Scientist: The target is the phenol hydroxylase P5 protein from Bacillota, possibly just one domain of it: MTIKVNFKKSDKIVEVFSGRSLLSIARESNVFIPSPCGGNARCGGCRVKILEGNDLEDISAEEYLRLKDEEIEKGFRLACSYIVKEDIEVEV

The starting binder is a nanobody, numbered sequentially along its chain: QVQLQESGGGLVQPGGSLRLSCAASGSGTSGVHLGWYRQAPGKQREPVAISYVDGSTGYAEPVKGRFTISRDNAQNKVYLQMNSLKPEDTAVYYCWLEDVLRGGVSWGQGTQVTVSS

Where do they meet?

Colleague: On a target surface made of a strand around Phe17, a loop carrying Arg20, and a helix bearing Ser24, Arg27 and Glu28. The binder uses its framework, CDR2 and CDR3. All structures and binding effects here are computed, not measured.

Scientist: Each step modifies the best design so far, the template. What follows from the binder replacements His33Tyr in CDR1 and Arg102Gly in CDR3?

Colleague: The modelled interface deteriorates, so the template stays. Tyr33 packs on target Arg20 and hydrogen-bonds to the backbone of Gly19, both of which histidine only grazed. But position 102 loses its backbone hydrogen bond to target Arg27, and other CDR3 contacts with Ser24 and Glu28 disappear. Glycine may loosen the loop, though neither replacement is isolated.

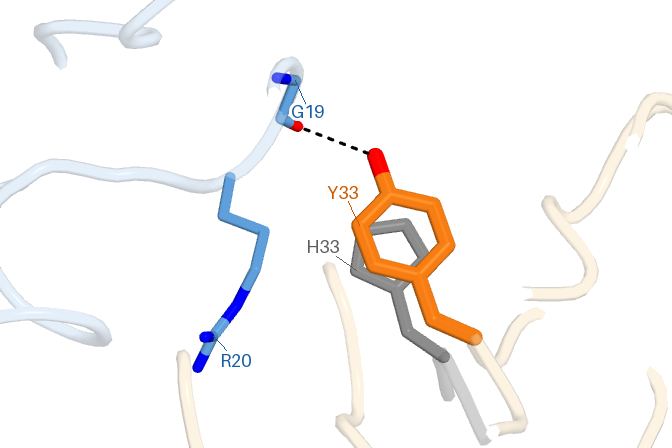
His33Tyr beside target Gly19 and Arg20, with the old side chain gray, the new one orange and target residues blue. These views use one predicted model apiece and draw its polar contacts as dashes; some don't hold up in repeat predictions, and the text doesn't count them.

Scientist: What about Ile50Ser in CDR2?

Colleague: It is far inferior by the score and is dropped. Ile50 rests against target Phe17 and Arg20; with serine, no reliable binding arrangement emerges. A small polar side chain probably cannot replace that hydrophobic packing.

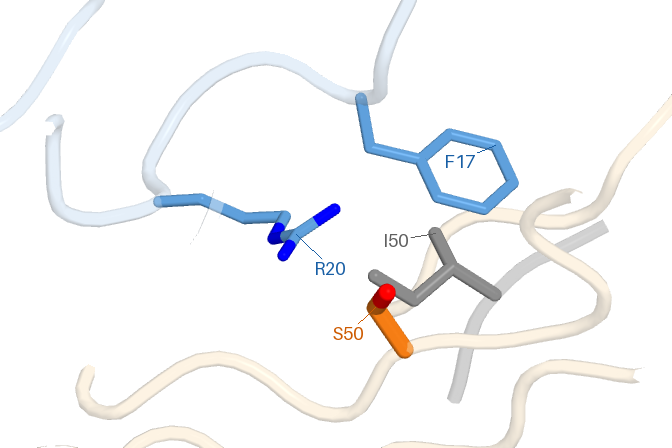
Ile50Ser with target Phe17 and Arg20.

Scientist: And Ile50Tyr, with Gly104Lys in CDR3?

Colleague: The modelled interface deteriorates sharply, and the pair is discarded. The binder's placement is again uncertain. Tyrosine might crowd isoleucine's spot by target Phe17, or lysine might repel target Arg27, which Gly104 skims. Either could be responsible.

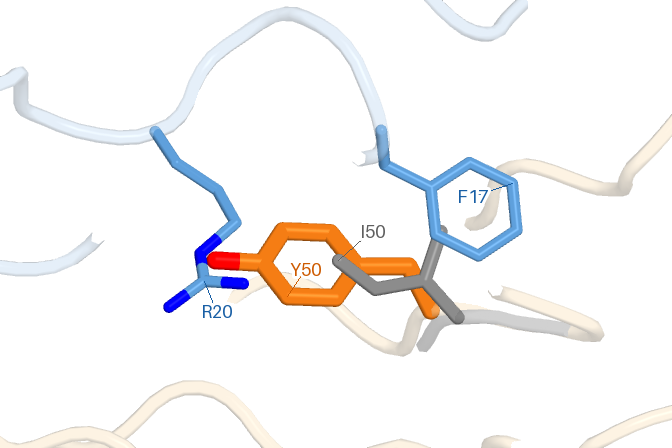
Ile50Tyr with target Phe17 and Arg20.

Scientist: How do Gly58Met in CDR2 and Glu98Tyr in CDR3 fare?

Colleague: Far below the template by the score, so it stands. Gly58 hardly meets target Phe17, whereas Glu98 forms a salt bridge with target Arg20 and both packs against and hydrogen-bonds to Ser24. The variant has no dependable pose. I suspect the lost charge, but methionine may contribute.

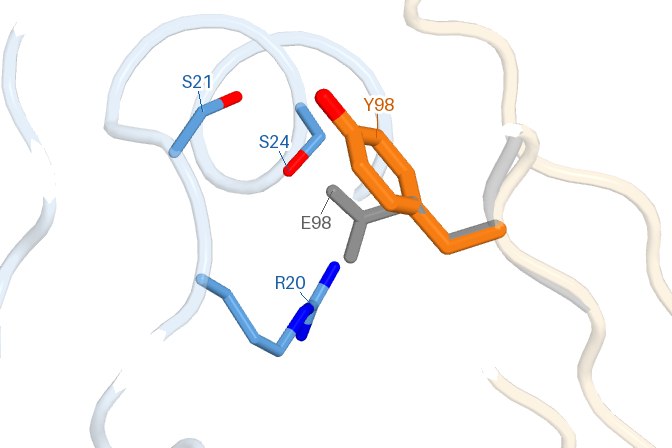
Glu98Tyr, laid onto the earlier design's pose, with target Arg20, Ser21 and Ser24.

Scientist: What does Tyr59Pro do in CDR2?

Colleague: The modelled interface is essentially unchanged, and proline is not adopted. Both residues merely brush target Met1 and Phe17. Binder Ala60 gains packing on Phe17 while Val105 loses it on Glu28, perhaps an even trade.

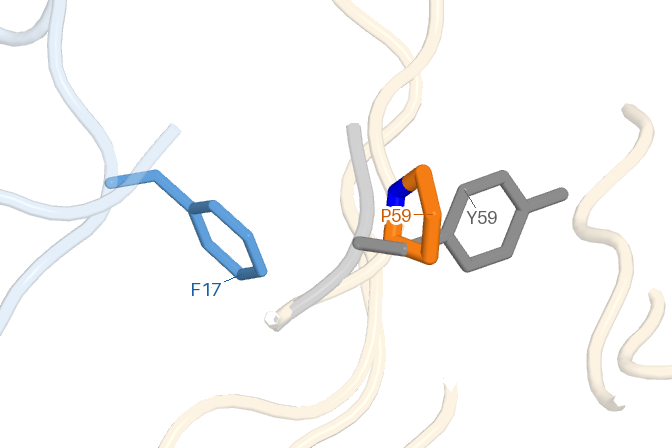
Tyr59Pro near target Phe17.

Scientist: And Arg102Tyr?

Colleague: It is level by the score, so arginine stays. Both residues hydrogen-bond to target Arg27 through their backbone, which suggests that the main chain matters more here than the charge.

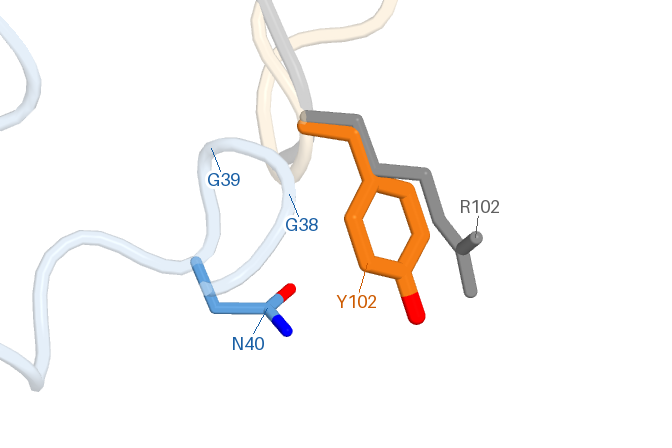
Arg102Tyr with target Gly38, Gly39 and Asn40.

Scientist: What happens with Tyr59Glu and Gly104Ala?

Colleague: The modelled interface improves, and this becomes the template. Glu59 only grazes target Phe17, and Ala104 is as marginal to Arg27 as glycine was. However, binder Gly103 gains a backbone hydrogen bond to Arg27. Alanine may steady the loop, but the credit belongs to the pair.

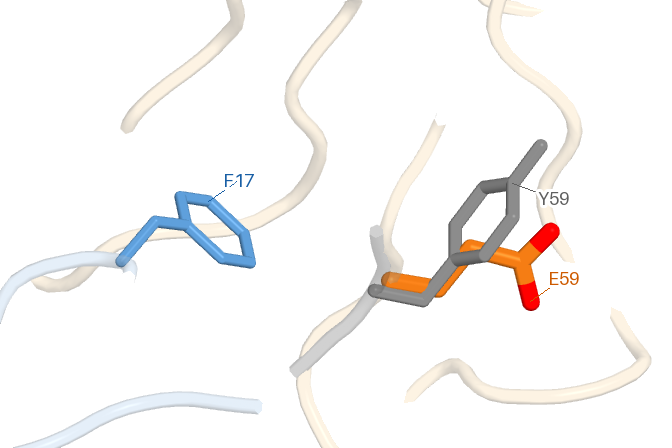
Tyr59Glu near target Phe17.

Scientist: How about Val105Thr in CDR3?

Colleague: That is markedly inferior by the score, and valine remains. Valine packs against target Ser24 and Glu28; threonine scarcely reaches them or Arg20. Binder Tyr37 also loses its hydrogen bond to Glu28, although Tyr52 gains packing on Ser18. The two side chains are similar in size, so this spot seems to need nonpolar surface.

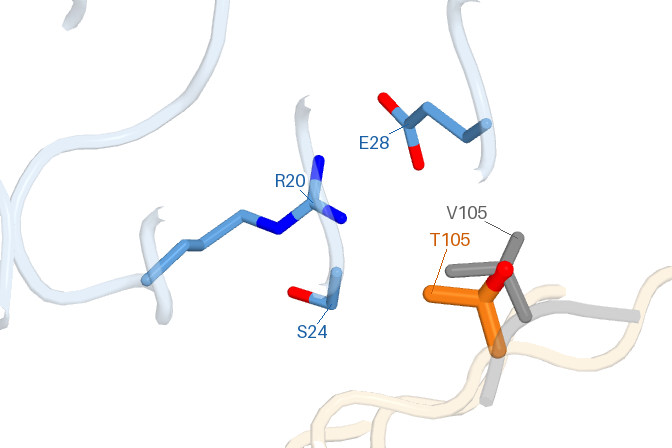
Val105Thr with target Arg20, Ser24 and Glu28.

Scientist: And Gly103Arg, in the same loop?

Colleague: The modelled interface improves, giving a new template. Arginine keeps the backbone bond to target Arg27, adds packing on Leu23 and Ser24, and hydrogen-bonds to the backbone of Cys80. Binder Val105 slips off Ser24, but reaching surface that glycine leaves uncovered apparently outweighs that.

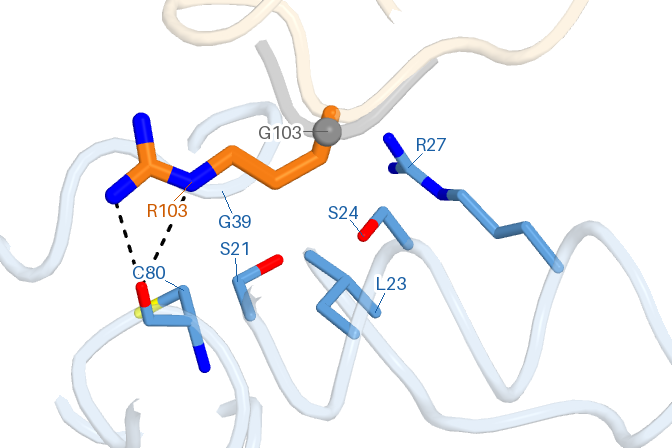
Gly103Arg with target Ser21, Leu23, Ser24, Arg27, Gly39 and Cys80.

Scientist: What comes of Arg103Thr with Ala104Tyr?

Colleague: The pair is inferior by the score and is set aside. Thr103 adds hydrogen bonding to target Arg27 but gives up arginine's contacts with Leu23, Ser24 and Cys80. Tyr104 offers little more than alanine, just skimming Ser24 and Arg27, and binder Tyr37 loses its bond to Glu28. Threonine may be too short, though tyrosine could share the blame.

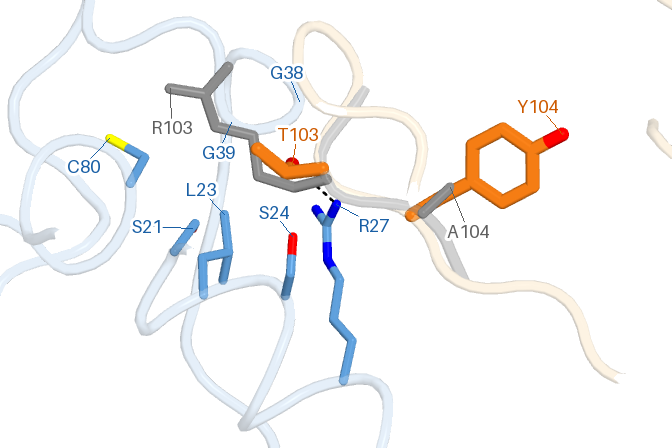
Arg103Thr and Ala104Tyr with target residues including Leu23, Ser24, Arg27 and Cys80.

Scientist: And Arg103Phe with Val105Ile?

Colleague: This design is superior by the score and takes over as the template. Phe103 gives up the hydrogen bond to target Cys80 and the Ser24 contact, but lies against Ser21, Leu23, Arg27, Gly39 and Cys80, keeping its backbone bond to Arg27. Ile105 packs on Glu28 as valine did, and binder Tyr52 picks up Gly19. The broad ring plausibly fits this patch well, although isoleucine may help too.

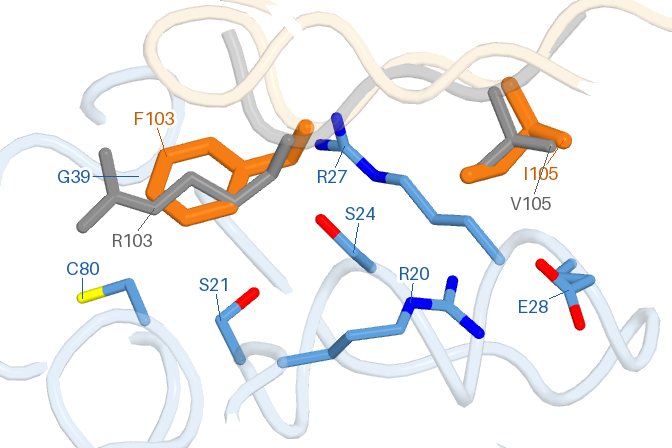
Arg103Phe and Val105Ile with target residues including Ser21, Arg27, Glu28, Gly39 and Cys80.

Scientist: What is the effect of Trp96Asp in CDR3?

Colleague: The modelled interface deteriorates severely, so tryptophan stays. It covers target Arg20 and hydrogen-bonds to Glu28. Aspartate does neither and puts a negative charge beside Glu28, probably causing repulsion. Binder Tyr37, Pro47 and Tyr52 also lose contacts with Glu28, Val16 and Gly19, respectively.

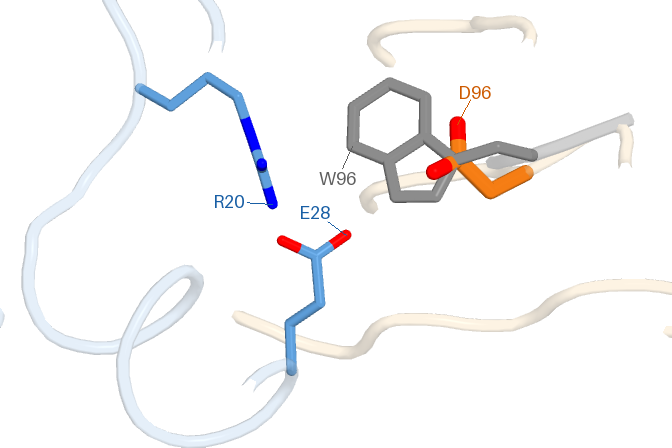
Trp96Asp with target Arg20 and Glu28.

Scientist: How do Gly58Ile and Phe103Leu compare?

Colleague: They are inferior by the score and are not kept. Ile58 packs on target Met1 and Phe17, far more contact than glycine made, and binder Ala60 joins in on Phe17. Leu103 retains the backbone bond and gains Ser24, but no longer packs on Arg27 or Gly39, while binder Tyr52 leaves Gly19. Leucine may fill the patch less well, or Ile58 may shift the binder.

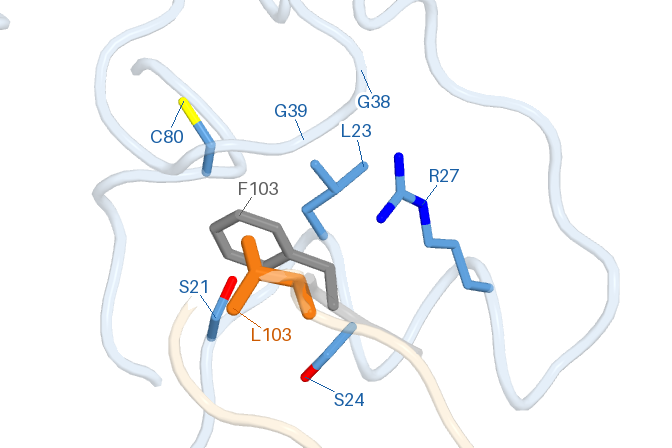
Phe103Leu with target residues including Ser21, Leu23, Ser24, Arg27, Gly39 and Cys80.

Scientist: What about Glu98Thr?

Colleague: The modelled interface deteriorates greatly, and the template holds. Where glutamate engages target Arg20 and Ser24, threonine yields no trustworthy pose. Being shorter and uncharged, it cannot supply the salt bridge, which is the likely cause.

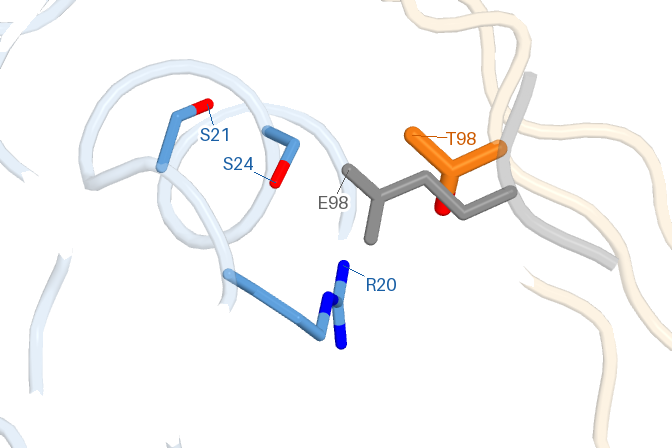
Glu98Thr with target Arg20, Ser21 and Ser24.

Scientist: And Gly28Ile with His33Asn, both in CDR1?

Colleague: By the score they make no real difference, and neither is carried forward. Binder position 28 has no lasting target contact either way. Asn33 brushes target Arg20, much as histidine brushed Gly19 and Arg20, and binder Tyr52 loses its packing on Gly19. Both positions appear peripheral.

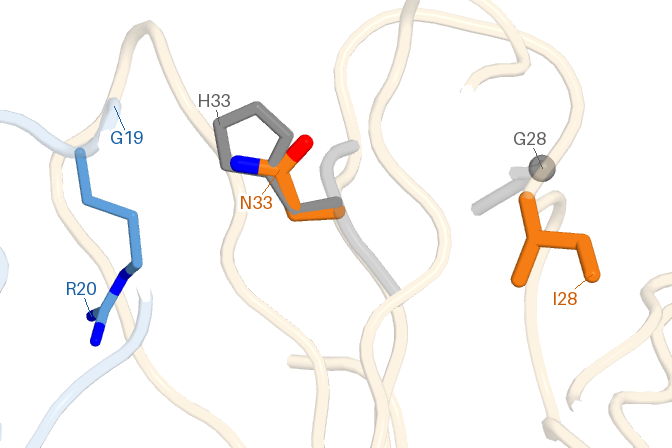
His33Asn and Gly28Ile, with target Gly19 and Arg20.

Scientist: What does Glu98Gly give?

Colleague: A far inferior design by the score, also rejected. With no side chain to meet target Arg20 and Ser24, the binder cannot be placed with confidence. Tyrosine, threonine and glycine differ widely in size but all lack the negative charge, which points to the carboxylate.

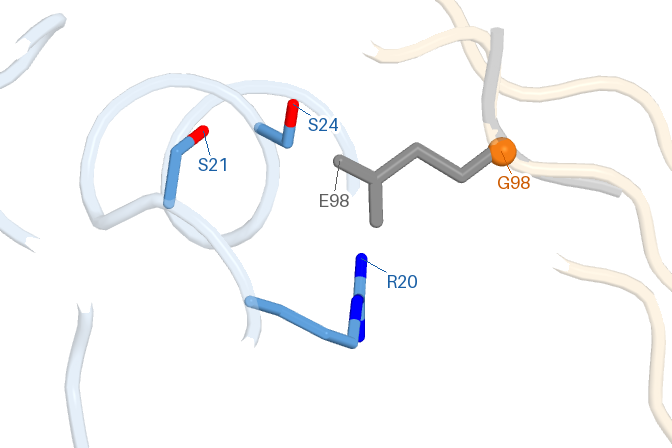
Glu98Gly, laid onto the earlier design's pose, with target Arg20, Ser21 and Ser24.

Scientist: Which design is best overall?

Colleague: The one carrying Tyr59Glu, Gly103Phe, Gly104Ala and Val105Ile. It is far superior to the start by the score, with a confidently predicted interface: QVQLQESGGGLVQPGGSLRLSCAASGSGTSGVHLGWYRQAPGKQREPVAISYVDGSTGEAEPVKGRFTISRDNAQNKVYLQMNSLKPEDTAVYYCWLEDVLRFAISWGQGTQVTVSS

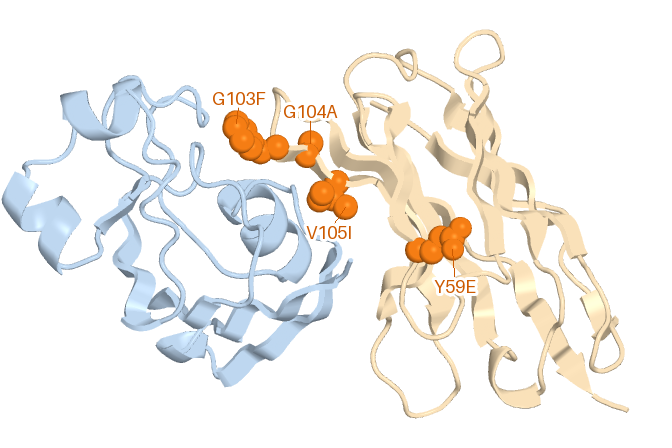
The final complex, with the target pale blue, the binder pale orange and side chains that differ from the start as orange spheres.

Scientist: So what does this target want from a binder?

Colleague: The predictions favor Glu98 and Trp96 around target Arg20, a branched hydrophobic Ile50 against Phe17, and nonpolar valine or isoleucine at 105 against Glu28. At 103 they favor a large side chain reaching target Leu23 and Cys80, with phenylalanine in the best design, while the backbone at 102 and 103 bonds to Arg27. Binder Tyr37, Gln44, Pro47, Tyr52 and Trp107 supply further contacts, though none is varied here.

They argue against removing the charge at 98, putting an acid at 96, or using small polar residues at 50 or 105. Bulk at 104 and glycine at 102 are also suspect, but that evidence comes only from paired replacements.